Designing a nanobody against a helix-and-loop patch on a bacterial adhesin

This site on an adhesin from Pseudomonadota mixes three kinds of chemistry: hydrophobic side chains, acidic groups and exposed backbone. A binder has to cover the greasy parts without stranding the polar groups, which give up water when they are buried.

The target sequence is: MAGDVEKGTTGEAGSVTGGRPTPKQSEIDVGNDLPEGAIPQPSFKDGESVPYGTPGSVRPDYCVGNICSIEVKNYNIETNSSGLIDNVSKQAIQRAENLPDGMVQDIVIDTRGQSVTQVQRDIIKEVIIAKSGGIIKSNNIRFR

The starting nanobody is: EVQLVESGGGLVQAGGSLRLSCVASGITISTAKLAWYRQPPGNERDWVATIIKRKLYYADSVKGRFTVSRDNAKNTLYLQMNSLEPEDTATYYCWDLLRKIWGQGTLVTVSS

The predicted pose of the binder on its target:
């Protein structure tokens, strides 16, 4: 099971997305940007690395050293930034119990094909930090 | 039903210390995902600190001065506040991160 946010696709071949990637394409693009040595879909439970498919485990999309990337897909920032914030915050809280100690959660928000201001980005970051109970830090929230 | 009850607030001089308590019922403190927030007068609630299992998270403004701990036998979460500053004046709340349940709050006033 992919450890990223793999909700929904925007359609099939020929679908009009307005230059926005599909959720799957966002995951692929983030993976392609990662440095050599990134581990796709590692599995963790109770702070330990576990085999794929272990019941109750969590599986981030990627880990690079102590940083685990979480891909957040295709939210319309203008109309649904609250949904983005709630989803990211809840996921971070739920994963924190199972990730190894010292592991950092990194959030990539793909806004390609959207007009998003710096003020909007700053507000989204501040609210994610607050609602995640500080599990996600400011320098670990990136917009693409 | 889940309840969180804060206590231990009061008036303290700058540089002083105070320990807040959050007594939980209907949940087990050792497995709960809990946080402290505070609301300065006339402002919104700000995140202070979080505890999930052994993991501790602190806001930069309190890091090094505040410590979160819990007593599983008393089902109680604590916030030890040292080197208090007037800017720490606020009503402090205990919060269950996933159940989204607040306590009633306890007022801390730090005088200069």
């Amino acid at each position: 099971m992919a450890g990223d946010v793999e909700k929904g696709t925007t359609g099939e071949a020929g679908s009009v997305t307005g230059g926005r990637p599909t959720p799957k394409q966002s995951e692929i693009d983030v993976g392609n940007d990662l440095p050599e040595g990134a581990i796709p879909q590692p599995s963790f439970k109770d702070g330990e690395s576990v085999p794929y498919g272990t019941p109750g485990s969590v599986r981030p999309d990627y880990c690079v050293g102590n940083i685990c990337s979480i891909e957040v897909k295709n939210y319309n920032i203008e109309t649904n930034s609250s949904g983005l914030i709630d989803n990211v915050s809840k996921q971070a809280i739920q994963r924190a119990e199972n990730l190894p100690d010292g592991m950092v959660q990194d959030i990539v928000i793909d806004t390609r094909g959207q007009s998003v201001t710096q003020v909007q980005r700053d507000i989204i970051k501040e609210v994610i930090i607050a609602k995640s109970g500080g599990i996600i830090k400011s320098n670990n929230i990136r917009f693409r | 039903e889940v309840q969180l009850v804060e206590s231990g607030g009061g008036l303290v001089q700058a540089g002083g210390s105070l320990r807040l308590s959050c007594v939980a019922s209907g949940i087990t403190i050792s497995t709960a995902k809990l946080a402290w927030y505070r609301q300065p007068p006339g402002n919104e609630r700000d995140w202070v600190a979080t505890i999930i299992k052994r993991k501790l998270y602190y806001a930069d403004s309190v890091k090094g001065r505040f410590t979160v701990s819990r007593d599983n036998a008393k089902n109680t979460l604590y916030l030890q506040m040292n080197s208090l500053e007037p800017e720490d004046t606020a009503t402090y709340y205990c919060w269950d991160l996933l159940r989204k349940i607040w306590g009633q709050g306890t007022l801390v006033t730090v005088s200069s």

All structures and binding changes here are computational predictions, not laboratory measurements. Residues are numbered sequentially along each chain, not by an antibody scheme.

At the start, the nanobody's K33 in CDR1 pairs with target E97, while K53 and R54 in CDR2 pair with target D46 and D101. Its CDR3 leucines lie against target I93, and its framework residues Y37 and W47 hydrogen-bond to the backbone of target A130 and G133. A script chooses the mutations, always applying them to the best design so far.

1. Q: What do I52→V and R54→H do in CDR2? A: Predicted binding is improved, and both are kept. The smaller V52 still touches target A96 and E97 but not I135, and H54 trades a salt bridge to target D101 for a hydrogen bond and packing. Binder Y57 also loses target G134, so the contacts offer no clear explanation for the gain.

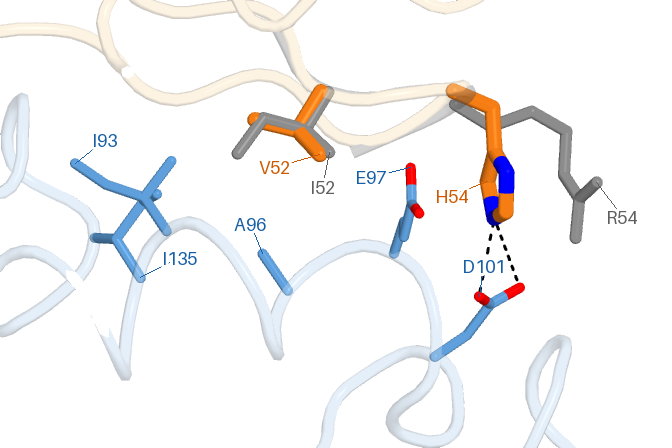
I52→V and R54→H near target A96, E97 and D101, with old side chains gray, new ones orange and target residues blue. Each close-up shows one of several predicted models, with close polar atoms joined by dashes; a bond that most other predictions lack is treated as absent in the text.

2. Q: How does Y57→D in CDR2 fare? A: It comes out far behind in the prediction. Tyrosine rests on target I135, whereas the aspartate design cannot be placed reliably. A short, charged side chain is probably a poor cover for this hydrophobic spot.

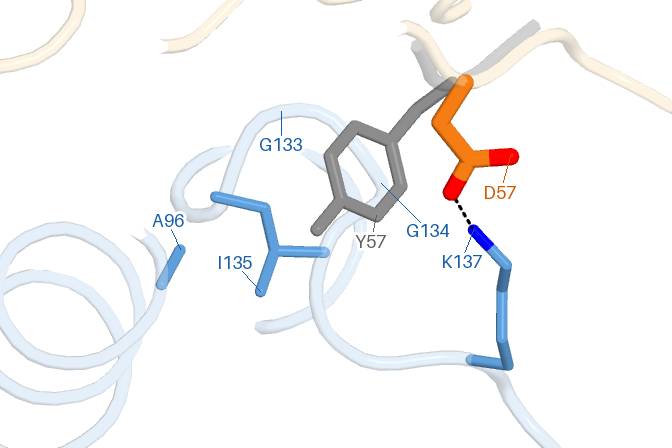
Y57→D beside target G134, I135 and K137.

3. Q: What about L98→I in CDR3? A: Predicted affinity decreases. Leucine spans K90, I93 and Q94 of the target, but isoleucine only grazes I93. Branching closer to the backbone seems to cost useful packing in this design.

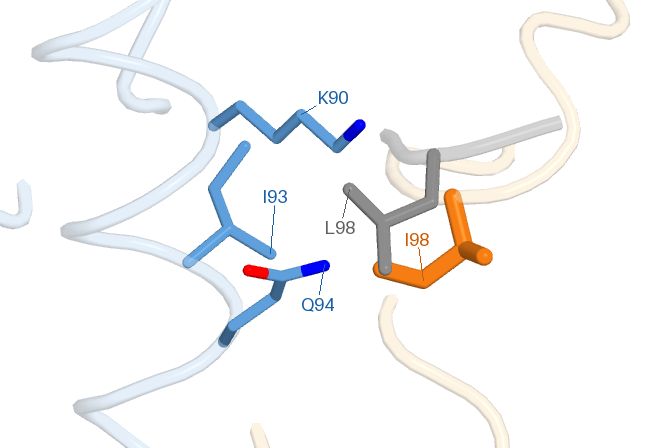
L98→I beside target K90, I93 and Q94.

4. Q: What happens with K33→N in CDR1? A: It is predicted to be advantageous and is carried forward. Asparagine keeps the contact with target I93 and replaces a salt bridge to target E97 with packing and a hydrogen bond. Binder K53 gains a hydrogen bond to that glutamate's backbone, so the shorter residue may let the loops settle against the helix.

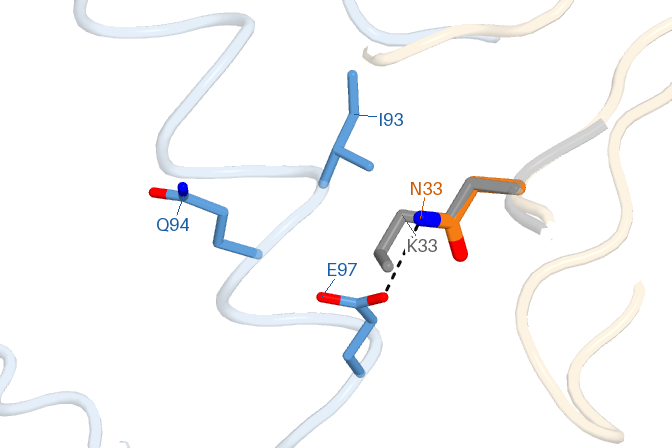
K33→N beside target I93, Q94 and E97.

5. Q: How do N33→P, K55→R and Y57→D work together? A: Predicted binding is greatly reduced. P33 cannot hydrogen-bond to target E97. In CDR2, R55 leaves the backbone of target A96 and L99 for that of I135, near the like-charged K137, and binder H54 stops packing against target D101. A new salt bridge from D57 to target K137 apparently cannot compensate.

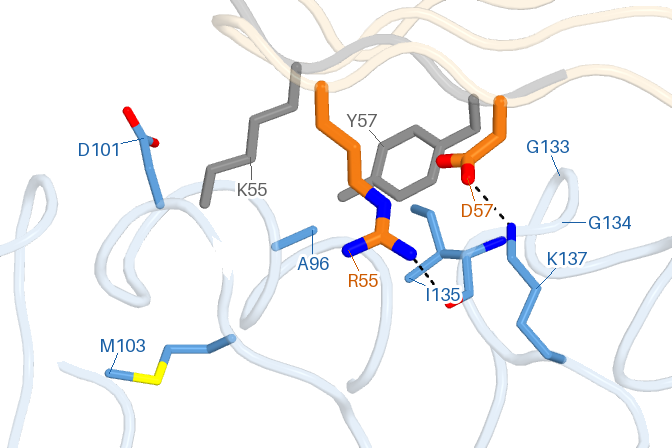
K55→R and Y57→D near target A96, D101, I135 and K137.

6. Q: What does Y57→K do? A: The design is predicted to bind much more weakly. Lysine still touches target I135, but binder K53 loses its hydrogen bond to the target E97 backbone. With both charges faring badly at position 57, the missing ring is a likelier cause than the sign of the charge.

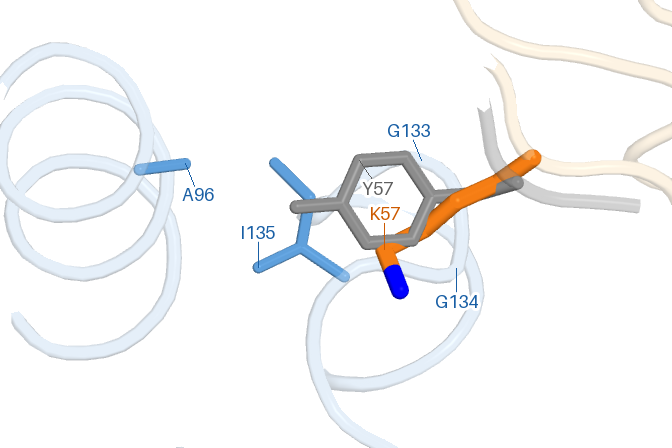
Y57→K beside target A96, G134 and I135.

7. Q: What if N33→P and K55→R are made with Y57 left in place? A: Predicted affinity decreases sharply. R55 keeps the backbone bonds to target A96 and L99 and adds a salt bridge to D101, while P33 loses target E97 entirely. That casts suspicion on proline, although neither mutation is tested alone.

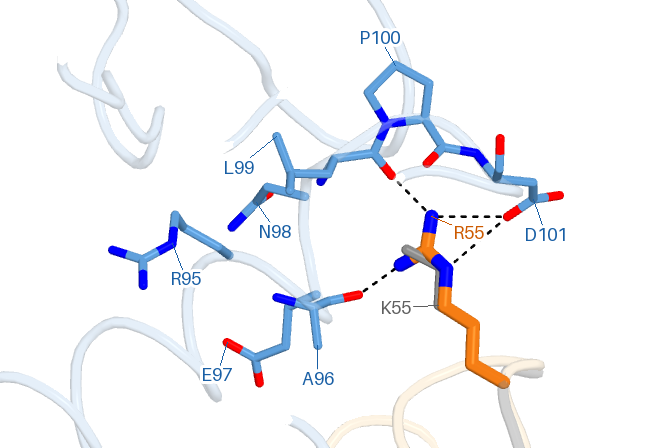
K55→R beside target A96, L99 and D101.

8. Q: What comes of Y57→W, L97→F and L98→K? A: This design comes out ahead in the prediction, and all three are kept. W57 extends from target I135 to A96 and G134, and F97 from target I93 to S132 and G133, while K98 gives up steady contact. Binder T50 gains packing against target G133, and K55 a salt bridge to target D101. The larger rings plausibly help by covering both helix and loop.

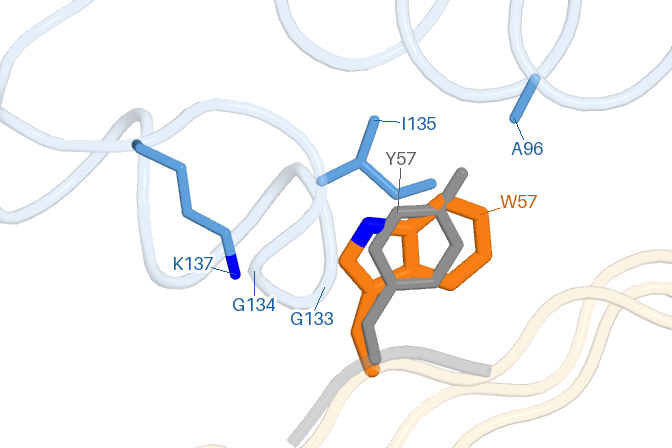
Y57→W beside target A96, G134 and I135.

9. Q: How do N33→F, T50→D and K55→H fare? A: They are predicted to be very damaging, leaving no dependable model of the complex. Phenylalanine cannot hydrogen-bond to target E97, aspartate brings a charge to where T50 meets the target G133 backbone, and histidine lacks lysine's reach toward target A96 and L99. Any of these could contribute.

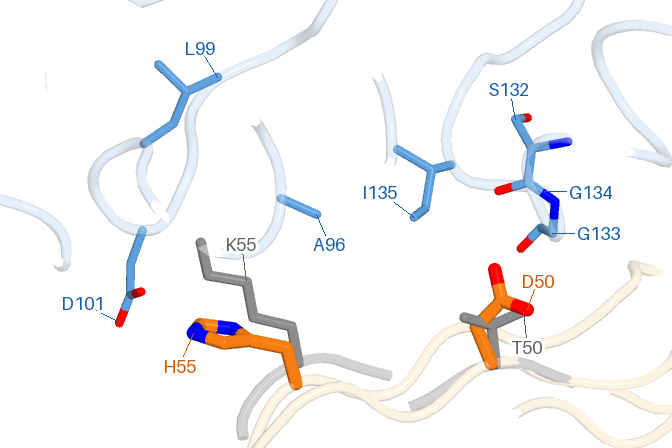
K55→H and T50→D laid onto the earlier design's pose, near target A96, D101 and G133.

10. Q: What about K53→Q, H54→T and K55→L? A: Predicted binding is greatly reduced, and the nanobody's placement is uncertain. The residues being replaced engage target D46, E97 and D101, so removing two positive charges probably spoils the match to this acidic surface.

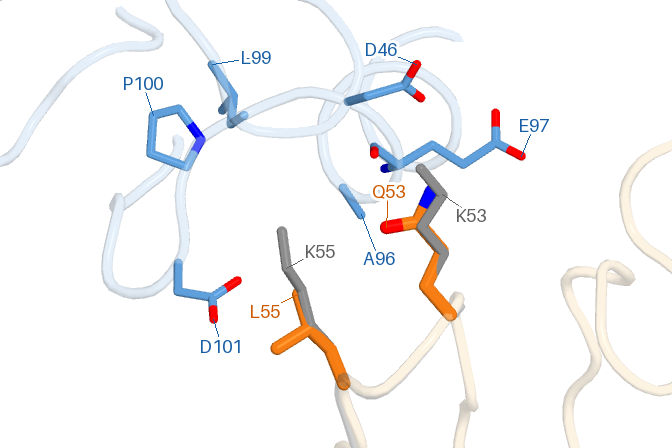
K55→L and K53→Q laid onto the earlier design's pose, near target D46, E97 and D101.

11. Q: What do the reversals W57→Y and F97→L do? A: The design is predicted to bind more weakly. Y57 touches only target I135, and L97 just brushes target I93, K131 and G133. The binder's added T50 packing and K55 salt bridge vanish, although its K98 now reaches target I93 and pairs with E97. This suggests that the aromatic pair, more than K98, drives the gain in design 8.

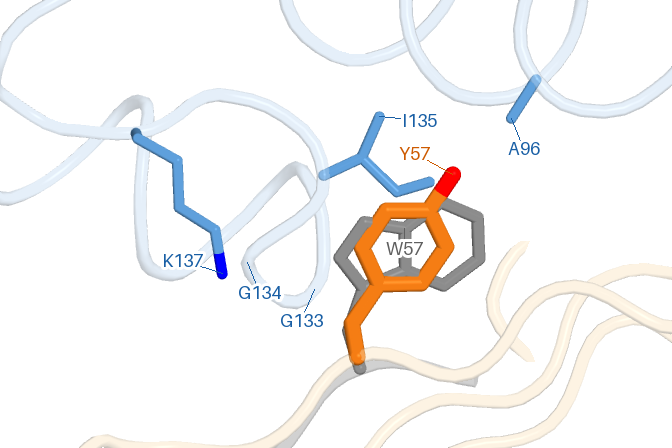
W57→Y beside target A96, G134 and I135.

12. Q: What follows from N33→Y with K55→R? A: The pair comes out far behind in the prediction, with no trustworthy binding geometry. Tyrosine may be too bulky for asparagine's place against target I93 and E97, but a cost from arginine near target D101 cannot be excluded.

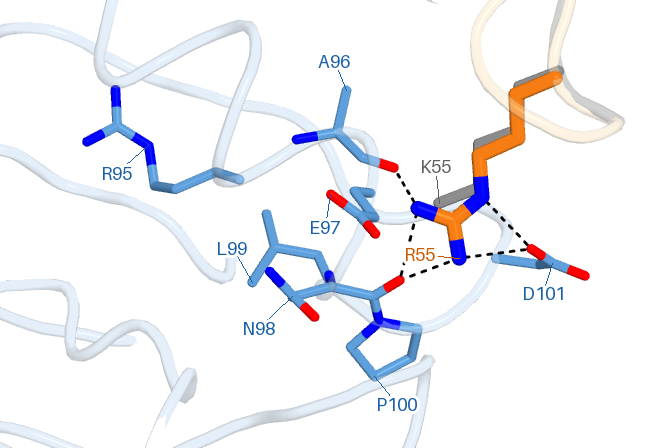
K55→R beside target A96, E97, L99 and D101.

13. Q: And N33→K with K55→N? A: Predicted affinity decreases. K33 restores the salt bridge to target E97, but N55 makes only a hydrogen bond to target D101, perhaps being too short to reach the A96 and L99 backbone. Binder K53 also loses its salt bridge to target D46, and binder K63 sits near the like-charged target K137.

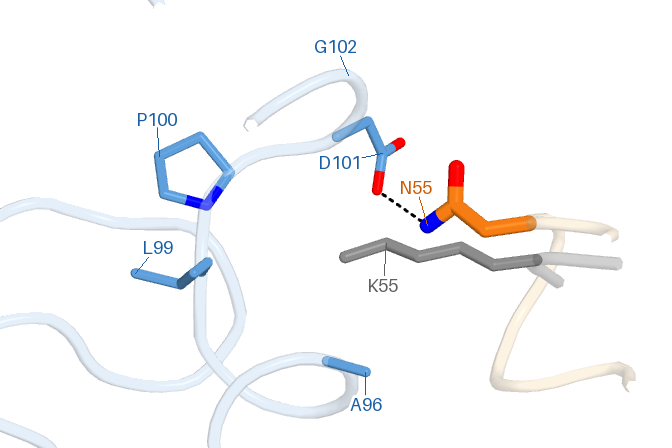
K55→N beside target A96, L99 and D101.

14. Q: What is the effect of K55→Y and F97→H? A: Predicted binding is much reduced, and no reliable pose emerges. Tyrosine cannot form lysine's salt bridge to target D101, and the more polar histidine may suit target I93 less well than phenylalanine does.

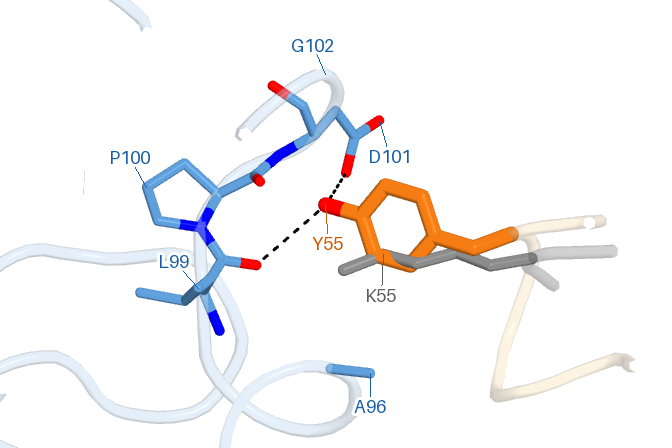
K55→Y beside target A96, L99 and D101.

15. Q: Where do N33→R, K53→N and W57→L lead? A: The design falls far behind in the prediction, with contacts too uncertain to read. Possible causes include crowding near target E97, loss of the charge that pairs with target D46, and less coverage of target G134 and I135.

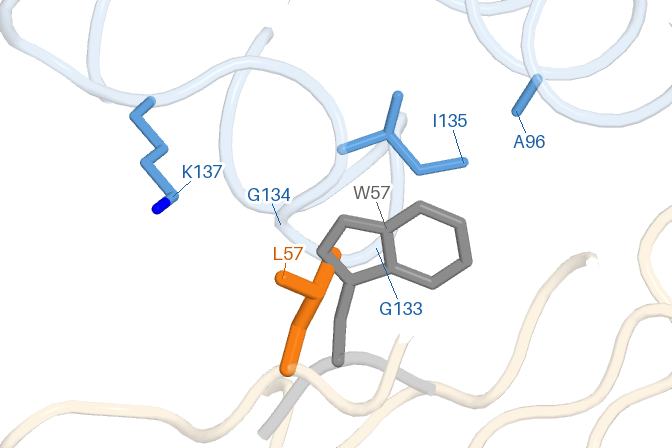
W57→L beside target A96, G134 and I135.

16. Q: What about T50→H, K55→M and W57→S? A: They are predicted to be highly damaging, and the modelled complex is unreliable. Histidine may crowd target G133, methionine lacks the amine that bonds to target A96, L99 and D101, and serine offers little surface to target I135.

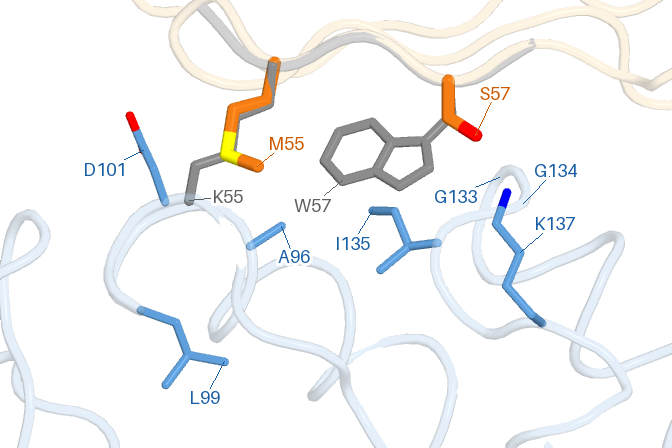
K55→M and W57→S laid onto the earlier design's pose, near target A96, D101 and I135.

17. Q: What does V52→L do? A: Predicted affinity decreases steeply. Valine sits on target A96 and E97, whereas leucine moves to I93. Binder N33 loses its packing against target E97, and H54 loses its contacts with target D101. The longer, differently branched side chain may push its neighbours out of position.

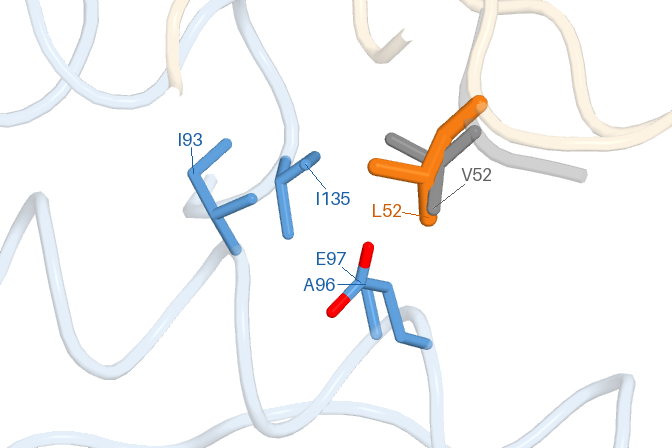
V52→L beside target I93, A96 and E97.

The best overall is design 8, which has a confidently modelled interface and comes out far ahead of the start in the prediction. It carries K33→N, I52→V, R54→H, Y57→W, L97→F and L98→K.

Its sequence is: EVQLVESGGGLVQAGGSLRLSCVASGITISTANLAWYRQPPGNERDWVATIVKHKLWYADSVKGRFTVSRDNAKNTLYLQMNSLEPEDTATYYCWDFKRKIWGQGTLVTVSS

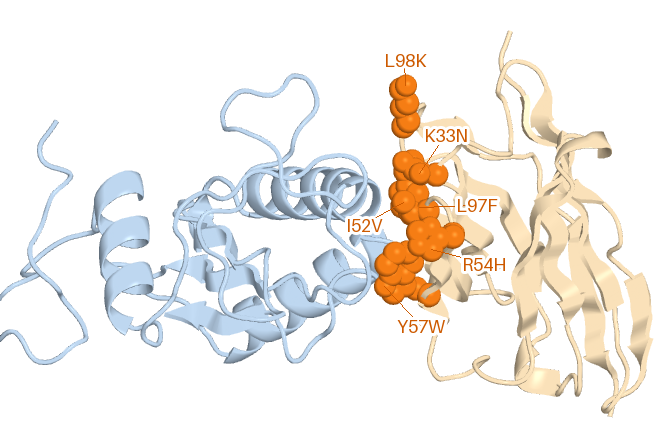
The whole final complex, with the target pale blue, the binder pale orange and side chains that differ from the start as orange spheres.

Against this target, the predictions favor large aromatics at binder positions 57 and 97, covering target I93, A96 and the stretch from S132 to I135. Alongside them, binder Y37, W47 and T50 hydrogen-bond to exposed target backbone. Facing the target helix around E97, they favor compact binder residues: a hydrogen-bonding asparagine at 33 and a valine at 52.

For target D46 and D101, the predictions favor binder K53, H54 and K55, with K55 also reaching the backbone of target A96 and L99. Every design that replaces K55 falls behind, though none changes it alone. The clearest things to avoid, each predicted to be damaging by itself, are a charged residue at binder position 57, leucine at 52 and isoleucine in place of leucine at 98.